# Designing a minibinder for a DUF2203 domain-containing protein from Planctomycetota

Target sequence: MGTNDKKVFSIEQARAMLPLLRLIVTDIALSHRELTERKSNLRRMLRRHDGKARFQIYDAEITEIQEDLKNESSHLDDYVSELEGLGVILRSAHDGIVDFPAVIDDTPAFYTWQMDQPDVVDFHWAAESTADRKPIYG

Starting binder: SEEEEIEELLEEIARVRGGSSRPFRQKIIYFIEQVEEAKEQNKEAYETIMKELAEALKAVLEVLRQ

All structures and outcomes here are computed predictions, with no binding measurements behind them.

## Candidate 1

The starting binder is the first baseline. Its Phe31 touches target Leu23, and its Gln66 hydrogen-bonds to target Val8's backbone. What follows from changing phenylalanine 31 to isoleucine and glutamine 66 to glutamate?

Result: The modelled interface deteriorates sharply, leaving no reliable binding pose. Isoleucine has less reach and glutamate lacks glutamine's hydrogen-bond donor, so either could be responsible.

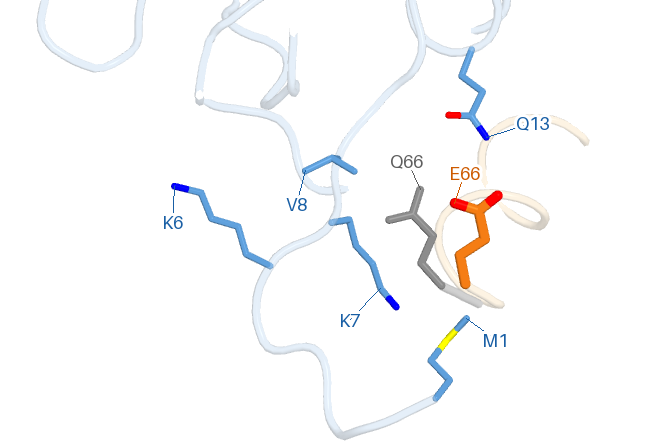
Glutamine 66 to glutamate (old side chain gray, new orange), with target residues including Lys7 and Val8 in blue. The close-ups each come from a single predicted structure, whose polar contacts are dashed; the description keeps to bonds found in a majority of the models.

## Candidate 2

Binder Leu53 grazes target Leu20. What about leucine 53 to arginine, with glutamine 66, Val8's partner, to histidine?

Result: Again the modelled interface deteriorates severely, and the binder cannot be placed with confidence. A charge beside nonpolar Leu20 may be costly, though the histidine could also matter.

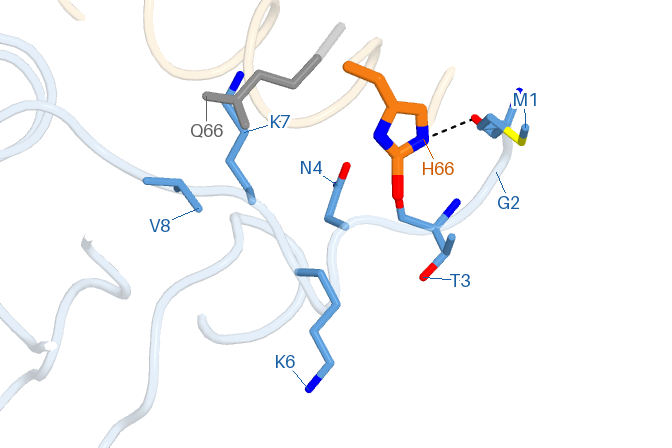
Glutamine 66 to histidine, with target Lys6, Lys7 and Val8.

## Candidate 3

Binder Phe24 nestles against target Leu20, Ile24, Glu82 and Leu86. How does phenylalanine 24 to histidine fare alongside glutamine 66 to tryptophan?

Result: The modelled interface deteriorates greatly, and no dependable pose emerges. Polar histidine probably suits this largely greasy site poorly, but tryptophan also replaces Val8's partner.

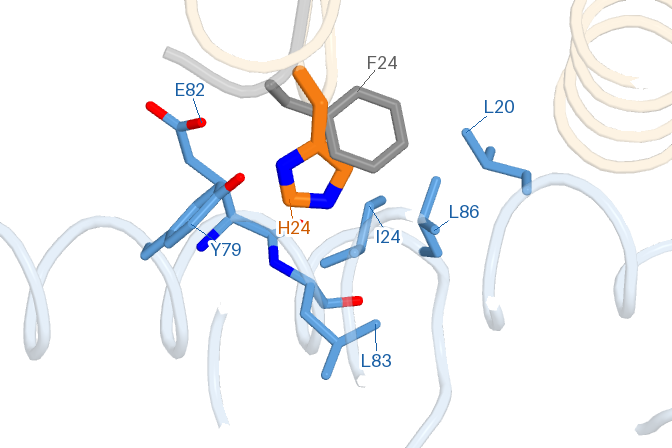
Phenylalanine 24 to histidine, with target Leu20, Ile24, Glu82 and Leu86.

## Candidate 4

Binder Lys27 touches target Tyr79 and forms a salt bridge with Asp27. What happens with lysine 27 to valine, plus leucine 53 to serine beside target Leu20?

Result: The modelled interface deteriorates. Val27 meets target Ile24 and Tyr79 but cannot form the salt bridge, while Ser53 only skims Leu20. Binder Arg17 also loses target Glu82. Lost polar contacts may explain the decline.

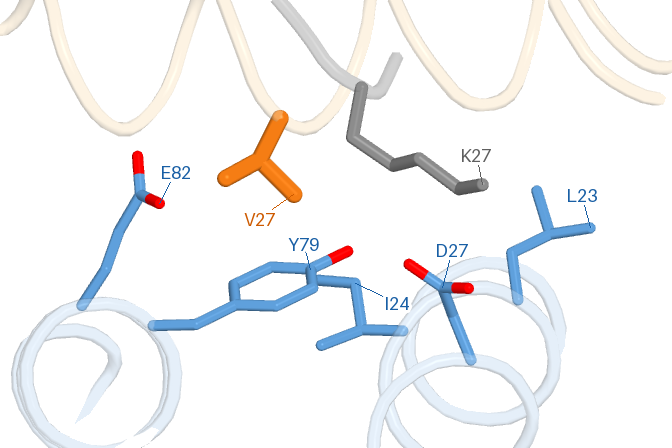
Lysine 27 to valine, with target Ile24, Asp27 and Tyr79.

## Candidate 5

Binder Glu52 rests on target Pro19. What comes of glutamate 52 to glutamine, with glutamine 66, beside target Val8, to asparagine?

Result: The pair makes the modelled interface deteriorate. Gln52 keeps Pro19, but Asn66 finds no lasting partner, and nearby hydrogen bonds to target Lys7 and Gln13 vanish. Asparagine may be too short to secure this end.

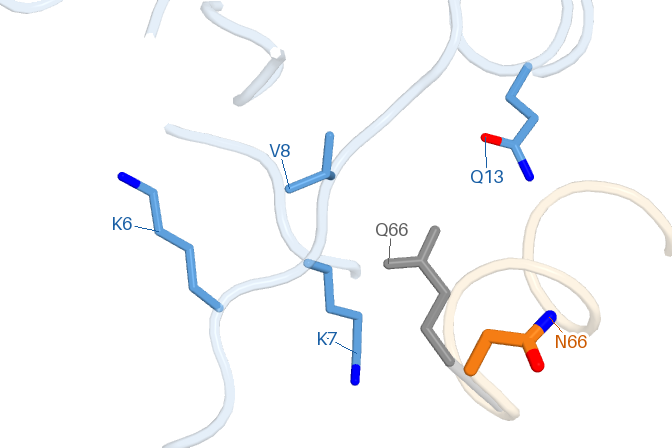
Glutamine 66 to asparagine, with target Lys7, Val8 and Gln13.

## Candidate 6

Binder Val63 sits against target Lys7, Phe9 and Gln13. What does valine 63 to isoleucine do?

Result: The modelled interface improves, and this becomes the baseline. Ile63 keeps the same partners, and binder Ala59 gains target Ala16, although binder Glu62 loses its hydrogen bond to Gln13. The extra carbon probably fills the space better.

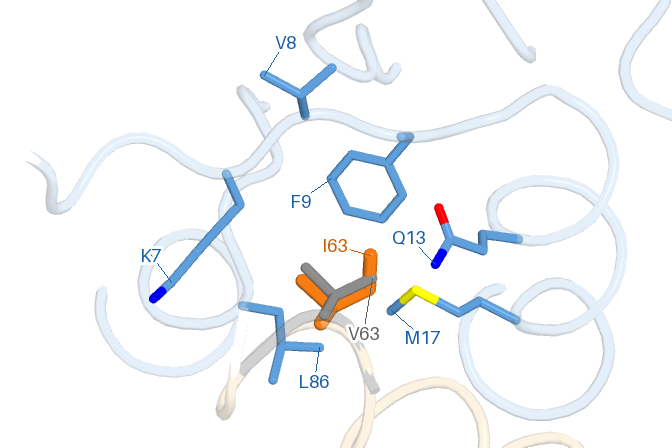
Valine 63 to isoleucine, with target Lys7, Phe9 and Gln13.

## Candidate 7

Binder Pro23 touches target Glu82, and binder Ala56 touches target Met17 and Pro19. What about proline 23 to asparagine with alanine 56 to leucine?

Result: The modelled interface deteriorates. Asn23 hydrogen-bonds to Glu82 through both backbone and side chain, while Leu56 trades Met17 for Leu20. Binder Ile28, Glu52 and Ala59 lose contacts, suggesting that the bulkier leucine disturbs the fit.

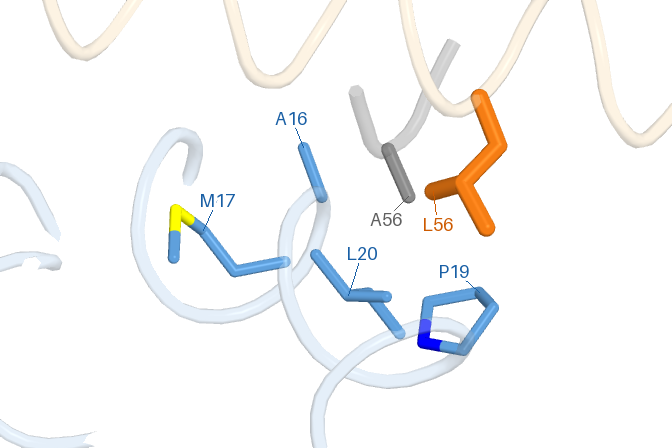
Alanine 56 to leucine, with target Met17, Pro19 and Leu20.

## Candidate 8

Binder Ser21, in a loop, brushes target Glu82, which Pro23 also touches. How does serine 21 to tyrosine work with proline 23 to asparagine?

Result: The modelled interface improves, and both changes join the baseline. Tyr21 hydrogen-bonds to Glu82's backbone and leans on target Leu86. Asn23 hydrogen-bonds to target His75 and Glu82, and binder Arg22's backbone also engages Glu82. Unlike proline, asparagine has a backbone NH to offer the carboxylate. This network plausibly helps, though neither change is tested alone.

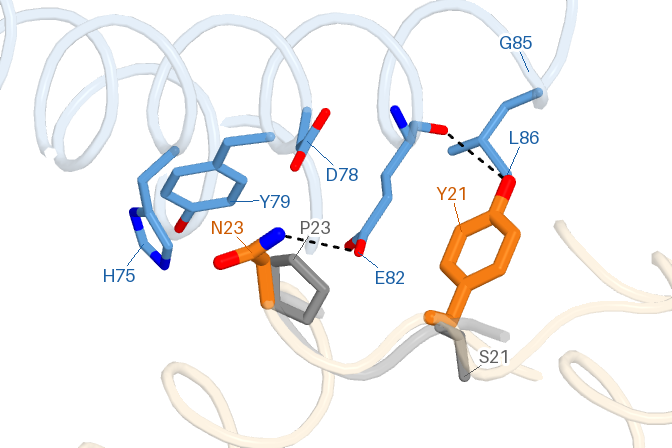
Serine 21 to tyrosine and proline 23 to asparagine, with target His75, Tyr79, Glu82 and Leu86.

## Candidate 9

Binder Ile28 lies against target Leu20. What is the effect of isoleucine 28 to threonine?

Result: The modelled interface holds about level, so the baseline stays. Thr28 scarcely reaches Leu20, but binder Phe24 picks up that contact. Threonine's similar branching may preserve enough of the shape.

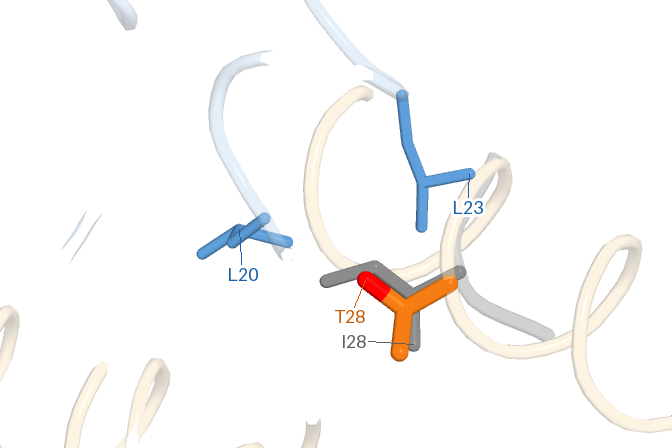
Isoleucine 28 to threonine, with target Leu20 and Leu23.

## Candidate 10

Binder Lys27 now touches target Leu23 and Ile24 while pairing with Asp27. What does lysine 27 to arginine bring?

Result: The modelled interface is essentially unchanged, and lysine stays. Arg27 keeps these partners and the salt bridge, so the two long, positive side chains appear interchangeable.

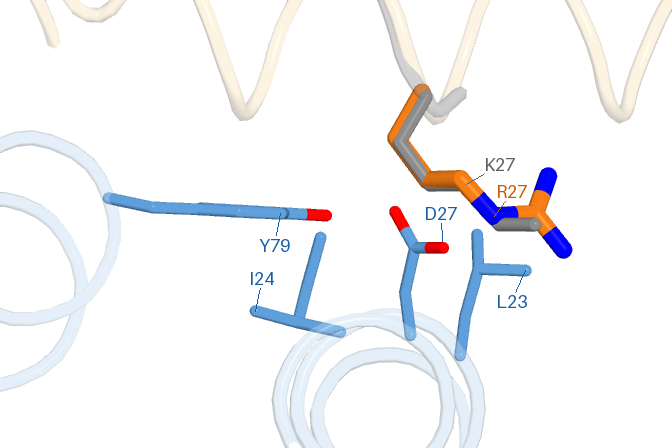
Lysine 27 to arginine, with target Leu23, Ile24 and Asp27.

## Candidate 11

What about isoleucine 28 to lysine, at the binder's contact with target Leu20?

Result: The modelled interface deteriorates drastically, with no trustworthy pose. Since threonine is tolerated, the likely trouble is lysine's charge or long, unbranched shape in nonpolar surroundings.

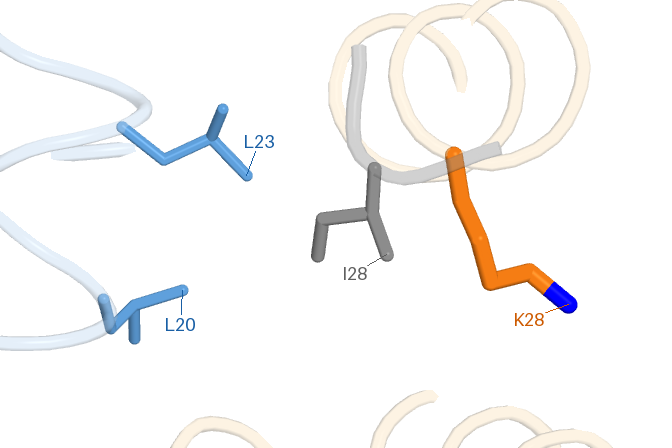
Isoleucine 28 to lysine, with target Leu20 and Leu23.

## Candidate 12

Binder Glu55 has no regular target partner, while Ala56 now touches target Pro19 and Leu20. What follows from glutamate 55 to alanine and alanine 56 to leucine?

Result: The modelled interface deteriorates. Ala55 stays out of contact and Leu56 gains no partners, while binder Phe24 reaches Leu20 but loses its packing with target Tyr79, Glu82 and Leu83. Leucine's bulk may shift the binder.

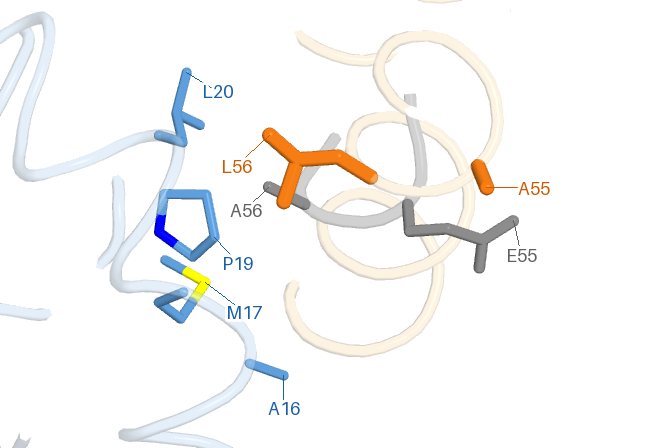
Glutamate 55 to alanine and alanine 56 to leucine, with target Pro19 and Leu20.

## Candidate 13

Binder Lys27 pairs with target Asp27, and Phe31 touches target Leu23. How do lysine 27 to histidine and phenylalanine 31 to leucine fare?

Result: Together they make the modelled interface deteriorate. His27 turns to target Tyr79 and Glu82, while Leu31 meets target Leu23, Ile24 and Asp27. The salt bridge and some contacts of binder Arg22 and Asn23 disappear, suggesting a less favorable seating.

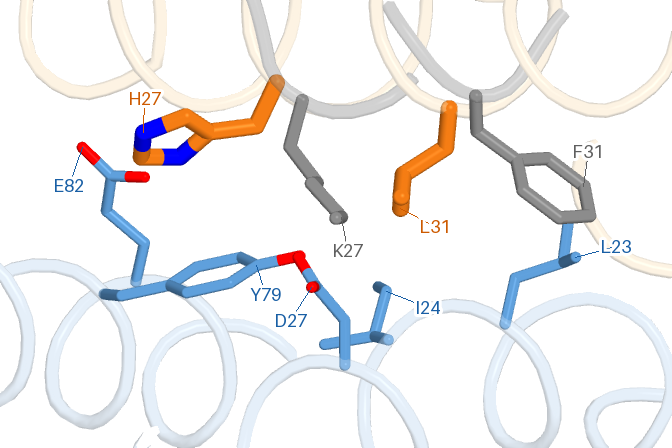
Lysine 27 to histidine and phenylalanine 31 to leucine, the old binder overlaid on the new pose, with target Leu23, Asp27, Tyr79 and Glu82.

## Candidate 14

What if lysine 27 to histidine, at target Asp27, accompanies alanine 56 to leucine, at target Pro19 and Leu20?

Result: The modelled interface deteriorates markedly. His27 hydrogen-bonds to target Tyr79 and Leu23's backbone, and Leu56 keeps alanine's partners. However, the salt bridge goes, binder Tyr21 loses target Leu86, and Phe24 loses packing with Tyr79 and Glu82. Crowding at position 56 is again a suspect.

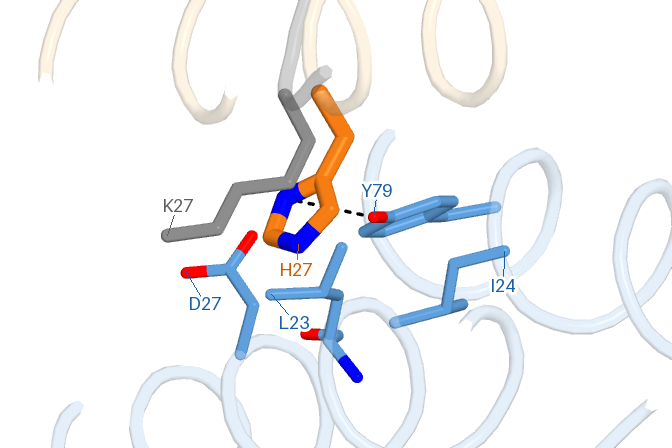
Lysine 27 to histidine, with target Leu23, Ile24, Asp27 and Tyr79.

## Candidate 15

Binder Glu11 makes no sustained target contact. What happens when glutamate 11 to aspartate accompanies lysine 27 to histidine, at the salt bridge with target Asp27?

Result: The modelled interface improves, and both changes enter the baseline. His27 hydrogen-bonds to Asp27 and target Leu23's backbone, and binder Phe24 gains target Leu20, though Asn23 loses its bond to target His75. Histidine's value apparently depends on its surroundings. Asp11 stays clear of the target, so contacts cannot explain any part it plays.

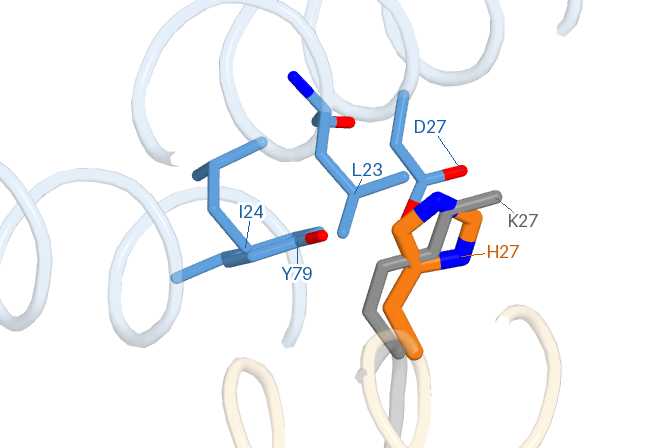
Lysine 27 to histidine, with target Leu23, Ile24 and Asp27.

## Candidate 16

Binder Ile28 now rests against target Ile24. What does isoleucine 28 to alanine do?

Result: The modelled interface deteriorates steeply. Ala28 only grazes target Leu23, binder Phe24 loses target Tyr79 and Leu83, and His27 loses packing with Leu23. Alanine seems too small to support its neighbors.

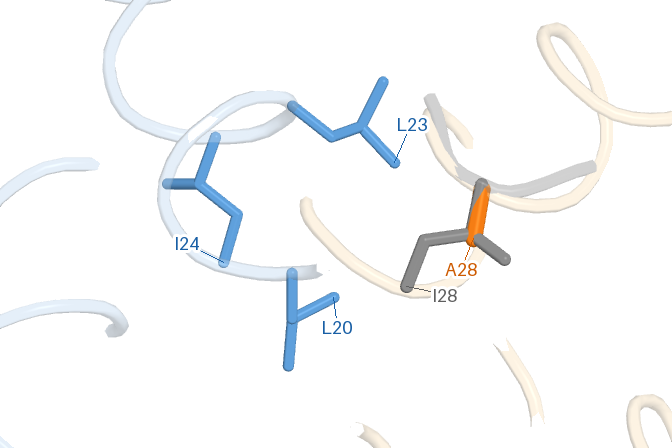
Isoleucine 28 to alanine, with target Leu20, Leu23 and Ile24.

## The best design

Candidate 15 is best overall, with a confidently predicted interface far better than the starting one. It carries Asp11, Tyr21, Asn23, His27 and Ile63.

Final binder: SEEEEIEELLDEIARVRGGSYRNFRQHIIYFIEQVEEAKEQNKEAYETIMKELAEALKAVLEILRQ

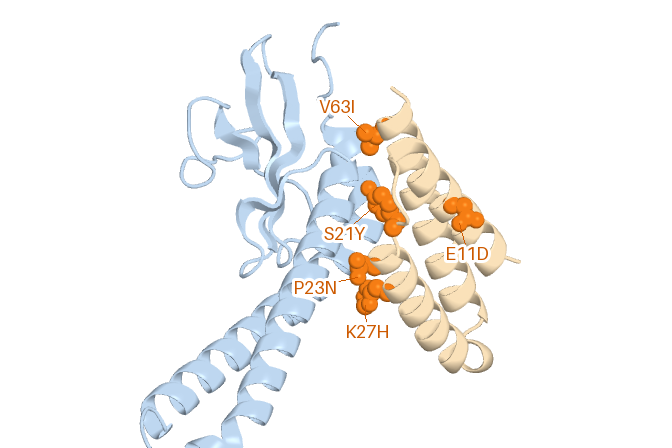
The final complex, target pale blue and binder pale orange, with changed side chains as orange spheres.

## What does this target want?

The predictions favor a nonpolar core, with binder Phe24 against target Leu20, Ile24, Tyr79, Leu83 and Leu86, and Phe31 on Leu23. Binder Leu57, Val60 and Leu64 extend it, and isoleucine beats valine at position 63, near target Phe9. Position 28 favors a branched side chain, isoleucine or threonine, over alanine or lysine.

Around that core, they favor hydrogen bonds to target Glu82 from binder Tyr21, Asn23 and the backbone of residues 22 to 24. Position 27 suits a polar partner for target Asp27: lysine, arginine or, in the right setting, histidine.

The predictions discourage leucine at binder position 56 and replacing Phe24, Phe31, Leu53 or Gln66, although those changes appear only in pairs, leaving their individual costs uncertain.